# Editing a minibinder against a Hyphomicrobiales phage protein

The target is a phage protein from Hyphomicrobiales.

Target sequence: MSAFNYARSQATALRLLTKFGRSVTLKRSVPGNGPPHNPGEPTWISYSATAAVLPASKGTIEAFDNRLEGGSLIEERLRYVLMAPQMARSSGVGPDTIEPRSGDVLEFDGVAWTVLGCTSLNPAGTPVLYPMGVRRA

Starting minibinder: SKMPEEMRLAWILLLIYIVSVVAKSKNGEKILKKVVEDLPDDIVKSFTDEDFKIIEDEAEEEEDDDEEYVEMRKKLLKQLIELLKKKKQ

Modelled complex:
């Protein structure tokens, strides 16, 4: 049984991100309700959350391709994001919270970024942080 | 009891981010000391020498036109390593 206190770590991460981070909006599209051959316009579910947004660097571009040999190409349209798992649905119909995934959209400063992936490292069922790579569409 | 490697990396990157924010403040050193003081002991005890090296490597990067900010950020990143090592023992 693990002695590591994931609940305390989660609370600490939220406190730090609330103080030093920034507001973000996580959005997920839901297919239209029409038949399979013509589902109609997708709808969006939006969530307000708090995150730290970091520029991409050699140490942060490990899973997003284009890392070559000892050097790397740092893409100006790539960011590394550390998002607190606490969030509030601000529009749309869906679950109270979601785990970010490839294809979701993260918005901040009026700019939409596509989520490339998210590593949820919480085998105890209590996510501490949602680290994700994002790319500008 | 052990934090997964990717979660340790996420924490290290969060602390580097906080340094970058507080390096813009006149009270940055005091704020950083308080941040480290308030970290749970089990998080700090999970950090390894490889994690400290990530911070050290970041301190040697120069990426901003503001030379005063770059020097303060470098100072605070080195301070972060010392504070974490002291708390870990």
């Amino acid at each position: 049984m693990s002695a590591f206190n994931y609940a305390r770590s989660q609370a600490t991460a939220l406190r730090l991100l609330t103080k030093f981070g920034r507001s973000v909006t996580l959005k997920r599209s839901v297919p239209g309700n029409g038949p399979p051959h013509n589902p109609g316009e997708p709808t969006w579910i939006s969530y307000s959350a708090t995150a730290a947004v970091l520029p991409a660097s050699k140490g942060t571009i490990e899973a997003f391709d284009n890392r070559l040999e000892g050097g790397s190409l740092i893409e100006e349209r790539l960011r590394y994001v550390l998002m607190a798992p606490q969030m509030a649905r601000s529009s749309g119909v869906g679950p109270d919270t979601i785990e970010p995934r490839s294809g979701d959209v993260l918005e901040f400063d009026g700019v939409a970024w596509t989520v490339l992936g998210c590593t949820s490292l919480n085998p105890a069922g209590t996510p501490v942080l949602y680290p994700m790579g994002v790319r500008r569409a | 009891s052990k934090m997964p490697e990717e979660m340790r990396l996420a924490w290290i990157l969060l602390l580097i981010y906080i340094v970058s924010v507080v390096a813009k403040s006149k009270n940055g050193e005091k704020i950083l000391k308080k941040v480290v003081e308030d970290l749970p002991d089990d998080i700090v005890k999970s950090f390894t020498d490889e994690d400290f090296k990530i911070i050290e490597d970041e301190a040697e990067e120069e990426e901003d036109d503001d030379e005063e900010y770059v020097e303060m950020r470098k100072k605070l990143l080195k301070q972060l390593i010392e504070l974490l090592k002291k708390k870990k023992q």

All structures and binding outcomes here are computed predictions, not measurements.

## 1. D38E

Following D38E, predicted binding to the target is enhanced. Asp38, in the binder's second helix, only grazes the target's Arg15, and Glu38 does the same, so the contacts don't explain the gain. One possibility is that the longer side chain lets the negative charge approach the arginine more easily. This variant becomes the working design.

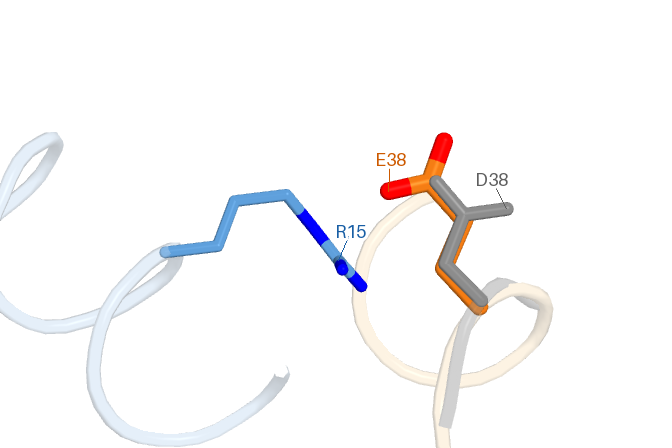
D38E beside the target's Arg15, with the old side chain in gray, the new one in orange and target residues in blue. Dashes in these pictures mark polar contacts in a single prediction; a bond that most other predictions lack is treated as absent in the text.

## 2. A10V

The A10V variant probably binds about as strongly as the working design, going by the prediction. Ala10, in the binder's first helix, just brushes the target's Leu82, Leu121 and Leu129. Valine packs against these leucines and reaches Pro131 too. This hydrophobic patch seems to have room for a small branched side chain, but the added contact brings no clear benefit. Ala10 stays.

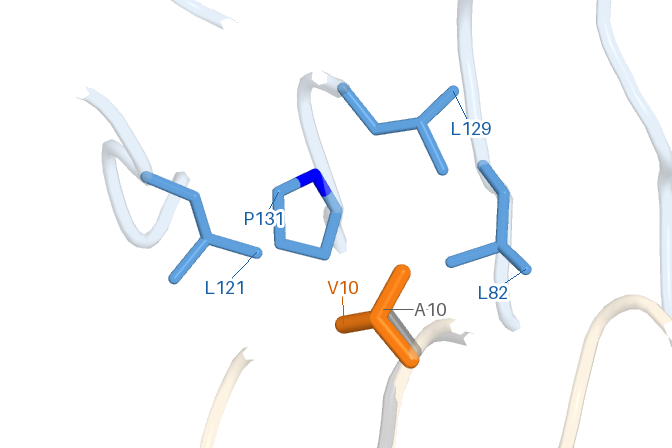
A10V with the target's Leu82, Leu121, Leu129 and Pro131.

## 3. Y17Q + E63L

Y17Q + E63L greatly weakens predicted affinity. In the working design, Tyr17 on the first helix hydrogen-bonds to the backbone of the target's Phe20 and packs against Phe20, Gly21, Ala52 and Leu54. The binder's Glu63, in a loop, hardly reaches the target's Ser57.

The variant cannot be placed reliably on the target, so there are no new contacts to read. Losing the aromatic ring is the likelier cause, though this pairing cannot separate the edits. Neither is kept.

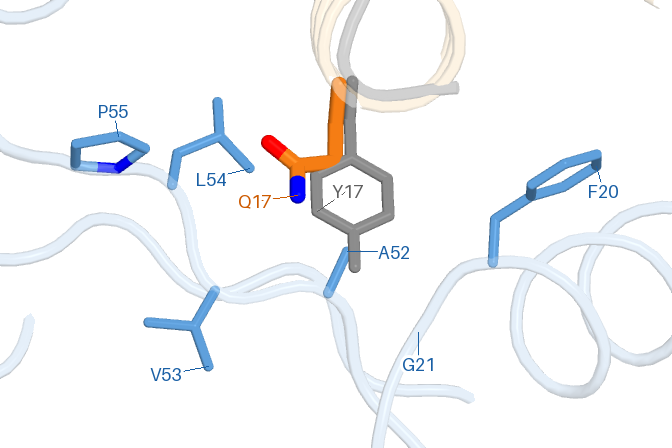
Y17Q with the target's Phe20, Gly21, Ala52, Val53, Leu54 and Pro55.

## 4. D42A

Computationally, the binder carrying D42A binds far less well than the working design. Asp42, in the third helix, packs against the target's Phe4, hydrogen-bonds to the backbone of Asn5 and forms a salt bridge with Arg8. Alanine keeps only the Phe4 contact. Its methyl group can neither accept a hydrogen bond nor pair with a positive charge, which plausibly explains the drop. Asp42 stays.

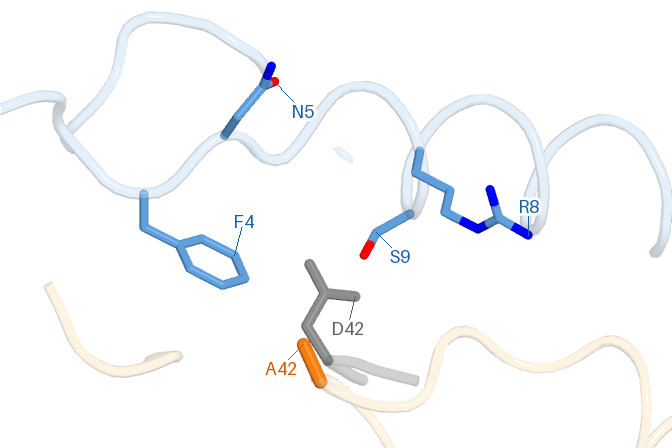
D42A with the target's Phe4, Asn5, Arg8 and Ser9.

## 5. D42L

With D42L, predicted binding is sharply reduced. Leucine is closer to aspartate in shape, yet it too keeps the target's Phe4 while losing Asn5 and Arg8. Nearby packing also changes: the binder's Pro40 trades the target's Arg8 for Ser9, and the binder's Ile43 loses Ser9. Since small and larger nonpolar replacements both fare badly, the carboxylate appears to be what matters here. The edit is dropped.

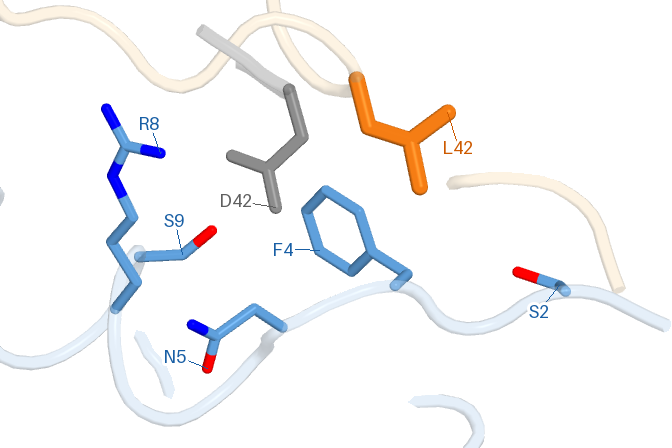
D42L with the target's Ser2, Phe4, Asn5, Arg8 and Ser9.

## 6. Y17W + E38Q

The Y17W + E38Q variant is predicted to bind much less strongly. Trp17 keeps the hydrogen bond to the backbone of the target's Phe20 and packs against Ala52 and Val53, but it loses tyrosine's packing on Phe20, Gly21 and Leu54. Gln38 gains a hydrogen bond to the target's Arg15 while giving up the negative charge.

A poorer fit for the larger ring, the lost charge, or both could be responsible. The working design is unchanged.

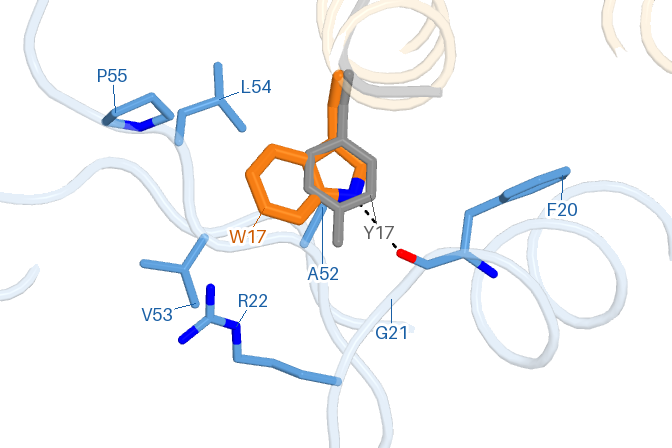
Y17W with the target's Phe20, Gly21, Arg22 and Ala52 through Pro55.

## 7. E38K

E38K substantially weakens computed affinity. Glu38 lies at the edge of contact with the target's Arg15, and with lysine in its place the binder has no dependable binding position. Repulsion between like charges is a reasonable inference, and it fits the earlier gain from glutamate. Even a residue that scarcely meets the target may matter through its charge. Glu38 stays.

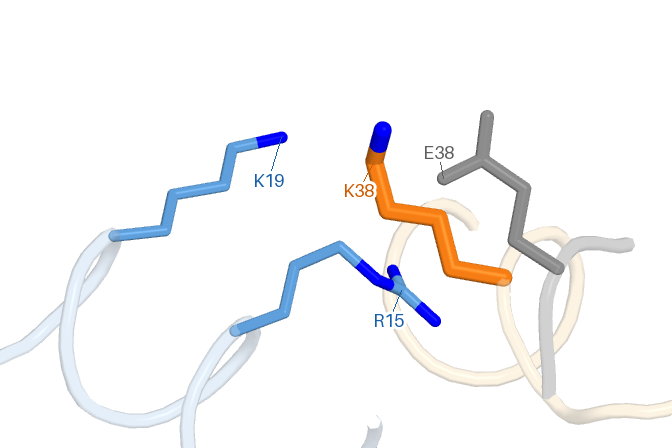
E38K with the target's Arg15 and Lys19.

## 8. L14Y

In the prediction, the binder carrying L14Y compares very unfavorably with the working design. Leu14, on the first helix, packs against the target's Leu16 and Leu17, a good match of aliphatic side chains. With tyrosine there, no trustworthy complex emerges. The rigid ring and its hydroxyl may be too bulky or too polar for this spot, though that is only a guess without a structure. Leu14 stays.

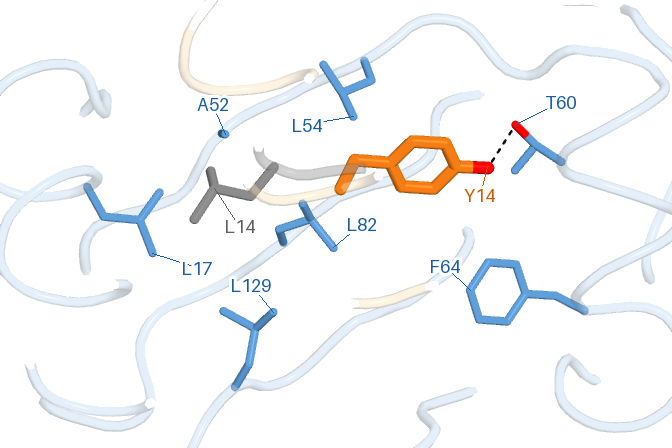
L14Y among target residues including Leu17, Leu54, Leu82 and Leu129.

## 9. K2N + E5K

Following K2N + E5K, modelled binding improves. Lys2, in the binder's opening loop, skims the target's Ala3, Phe4 and Tyr6, and Asn2 skims just Phe4 and Tyr6. Position 5, in the first helix, makes no lasting target contact as either glutamate or lysine.

Elsewhere, the binder's Met7 gains packing on the target's Phe4, while the binder's Glu6 loses packing on Leu121. These small shifts don't clearly explain the gain, and neither edit can be credited alone. Both enter the working design.

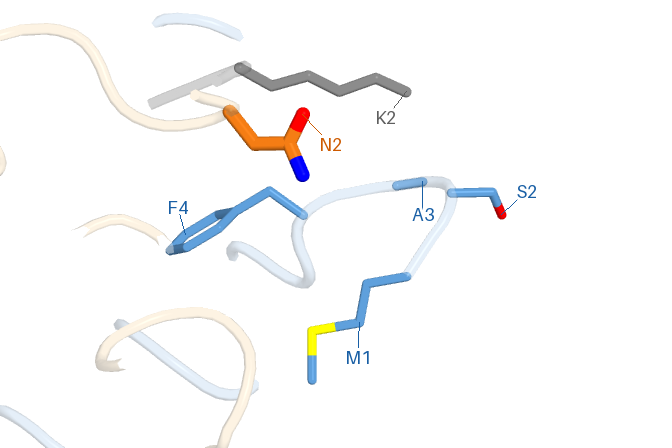
K2N with the target's Met1, Ser2, Ala3 and Phe4.

## 10. Y17L

The Y17L variant is expected to bind far more weakly. Tyr17 spans the target's Phe20, Gly21, Ala52, Val53 and Leu54 while hydrogen-bonding to the Phe20 backbone. With leucine, the binder's placement becomes uncertain.

This edit isolates position 17, and it suggests that hydrophobicity is not enough. Together with the glutamine and tryptophan variants, it points to a need for tyrosine's particular combination of ring size and hydrogen bonding. Tyr17 stays.

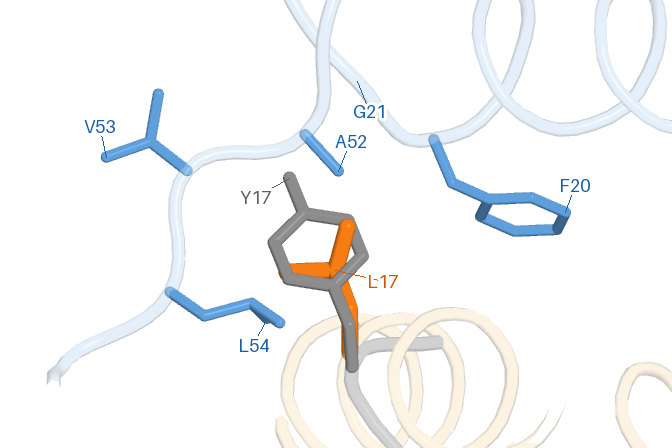
Y17L with the target's Phe20, Gly21, Ala52, Val53 and Leu54.

## 11. E6I + L14R

E6I + L14R severely weakens predicted affinity. Both positions are on the first helix, where Glu6 lightly touches the target's Leu121 and Leu14 packs against Leu17. The variant yields no reliable bound structure. Arginine would bring a long, charged side chain to a hydrophobic contact that also fared badly with tyrosine. That makes L14R the main suspect, but E6I may contribute. Neither is kept.

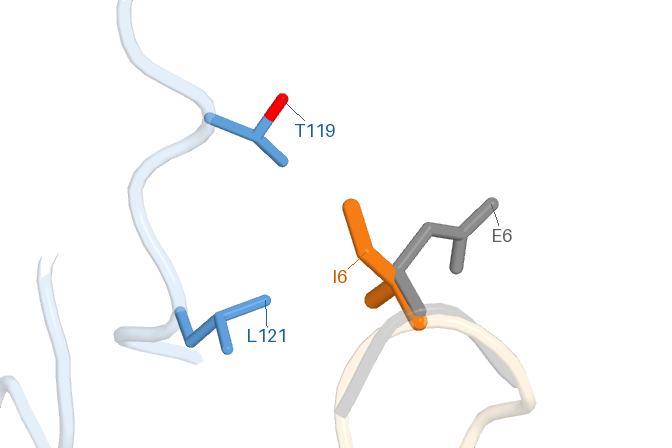
E6I with the target's Thr119 and Leu121, the variant overlaid on the earlier design's pose.

## 12. V22H

Computationally, the binder carrying V22H falls far below the working design. Val22, on the first helix, packs against the target's Phe20, and so does histidine. Further along the interface, the binder's Leu14 gains contact with the target's Leu16, while the binder's Trp11 loses a hydrogen bond to Ser9.

These changes only partly account for so large a drop. A bigger, more polar ring beside Phe20 may disturb how the helix sits. Val22 stays.

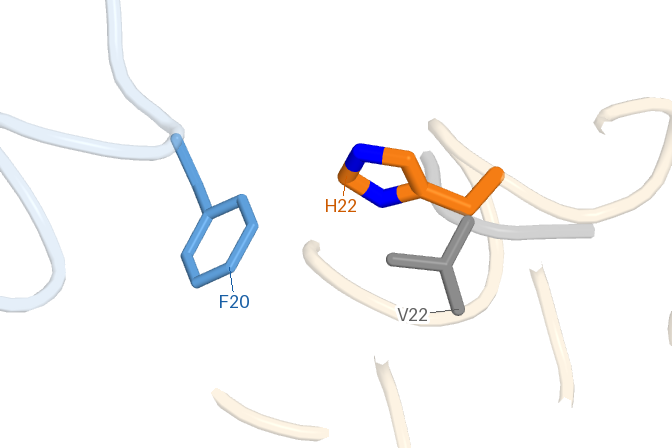
V22H beside the target's Phe20.

## 13. D41F

After D41F, predicted binding is essentially unaltered. Position 41, in the third helix, has no persistent target contact with either side chain. The binder's Glu6 picks up the target's Thr119 and its Met7 loses Pro123, with no evident net effect. Unlike neighboring Asp42, this aspartate seems dispensable, presumably because it has no partner on the target. The edit is not carried forward.

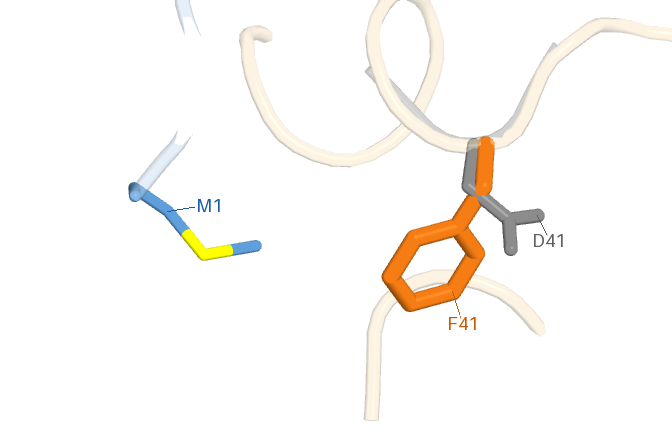
D41F with the target's Met1.

## 14. M7F + A10K

The M7F + A10K variant is predicted to bind much less tightly. On the first helix, Phe7 keeps methionine's packing against the target's Phe4, Tyr6, Leu121 and Val128, but loses Pro123. Lys10 packs against Pro131 in place of alanine's light contact with the leucine patch. The binder also loses Trp11's hydrogen bond to the target's Ser9 and Asp42's salt bridge with Arg8.

A patch that accepts alanine and valine may be a poor home for a charge, but the stiffer side chain at position 7 could also be responsible. Both edits are dropped.

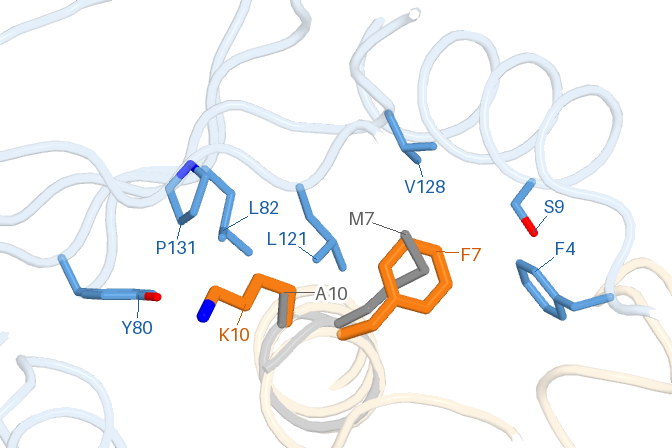
M7F + A10K among target residues including Phe4, Leu82, Leu121, Val128 and Pro131.

## 15. K45V

K45V leaves predicted affinity about where it is. Neither lysine nor valine at this third-helix position stays in contact with the target, and the only change elsewhere is that the binder's Met7 loses the target's Pro123. As at position 41, trading a charge for a hydrophobic group away from the contact surface appears to do little. Lys45 stays.

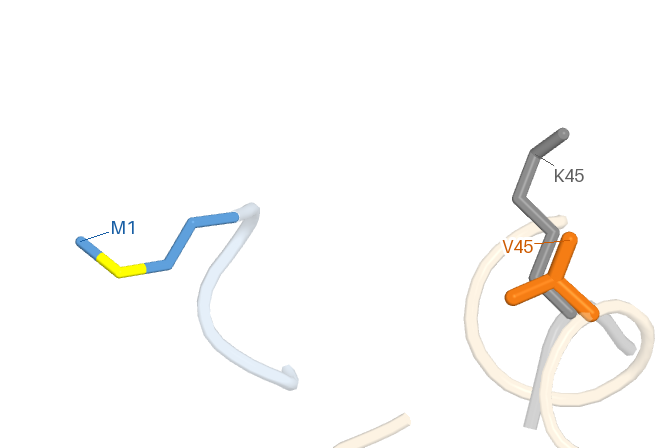
K45V with the target's Met1.

## 16. L13F

In the prediction, the binder carrying L13F compares favorably with the working design. Leu13, on the first helix, packs only against the target's Tyr80. Phenylalanine keeps that contact and extends to Leu54, Gly59, Thr60 and Ala63. Elsewhere, the binder's Glu6 gains the target's Thr119 and its Met7 loses Phe4.

The broad ring likely fills space between the target's strands and a nearby helix that leucine leaves open. Phe13 joins the working design.

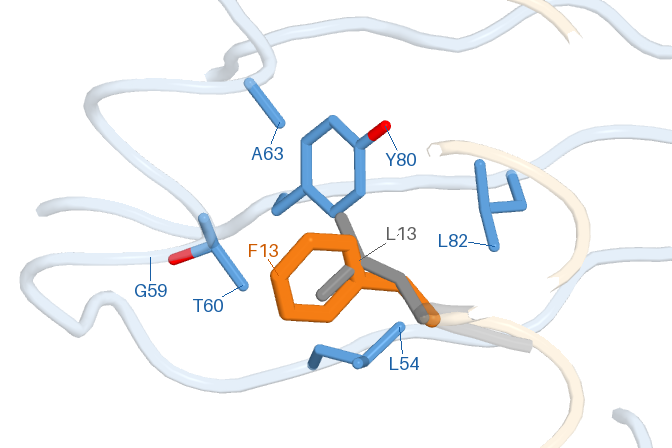
L13F with the target's Leu54, Gly59, Thr60, Ala63, Tyr80 and Leu82.

## 17. F13V + E61D

Following F13V + E61D, predicted binding is greatly reduced. Val13 still packs against the target's Leu54, Thr60 and Tyr80 and adds Leu82, but loses Gly59 and Ala63. In the binder's fourth helix, Glu61 hydrogen-bonds to the backbone of the target's Lys58, whereas the shorter Asp61 only grazes Ser57 and Lys58.

The binder also shifts on the target, with its Leu14 gaining Leu82 and its Tyr17 losing Val53. Both edits shorten a contacting side chain, and either could drive the loss. Neither is kept.

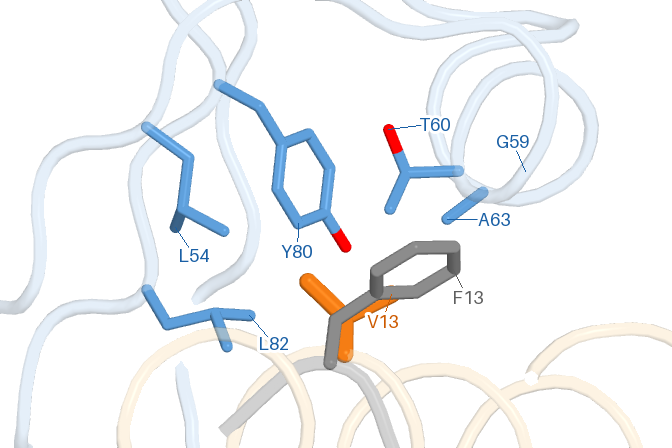
F13V with the target's Leu54, Gly59, Thr60, Ala63, Tyr80 and Leu82.

## The best design and what the target wants

The best design comes from variant 16 and carries K2N + E5K + L13F + D38E. It is predicted to bind far better than the starting minibinder, with a confidently modelled interface.

Final sequence: SNMPKEMRLAWIFLLIYIVSVVAKSKNGEKILKKVVEELPDDIVKSFTDEDFKIIEDEAEEEEDDDEEYVEMRKKLLKQLIELLKKKKQ

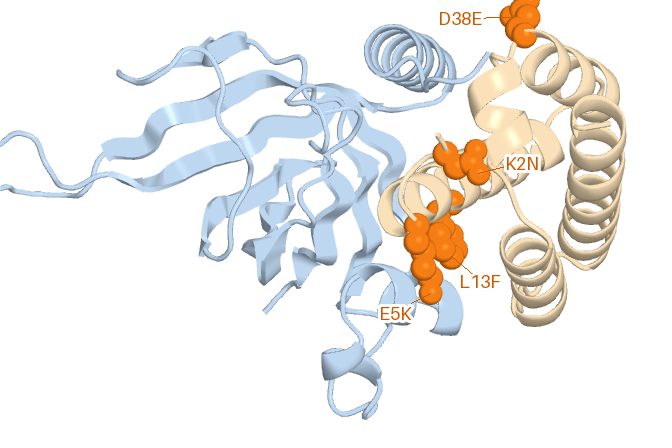
The final complex, with the target in pale blue, the binder in pale orange and the side chains that differ from the start as orange spheres.

The predictions favor a largely hydrophobic face on the binder's first helix. Position 13 does best with phenylalanine, reaching from the target's Tyr80 to Ala63. Position 17 favors tyrosine, which combines broad packing with a hydrogen bond to the target's Phe20 backbone. Positions 14 and 22 favor leucine and valine, against the target's Leu17 and Phe20 respectively, and position 10 accepts alanine or valine. The binder's Trp11, Ile18, Ile31 and Val35 add packing around the target's Leu16 and Phe20, though no variant tests them.

Beside this face, the predictions favor acidic side chains opposite the target's arginines. In the final model, the binder's Asp42 pairs with Arg8 and hydrogen-bonds to the Asn5 backbone, while its Glu38 forms a salt bridge with Arg15. The binder's Glu58 and Glu61 add hydrogen bonds to Ser57 and the Lys58 backbone, with their individual value unknown.

The predictions argue against a positive charge at binder position 38, a nonpolar residue at 42, replacing Tyr17, and larger, more polar side chains at 14 or 22. Charges at 10 or 14 are suspect too, although they appear only alongside other edits. Hydrophobic residues at the noncontacting positions 41 and 45 bring no predicted gain.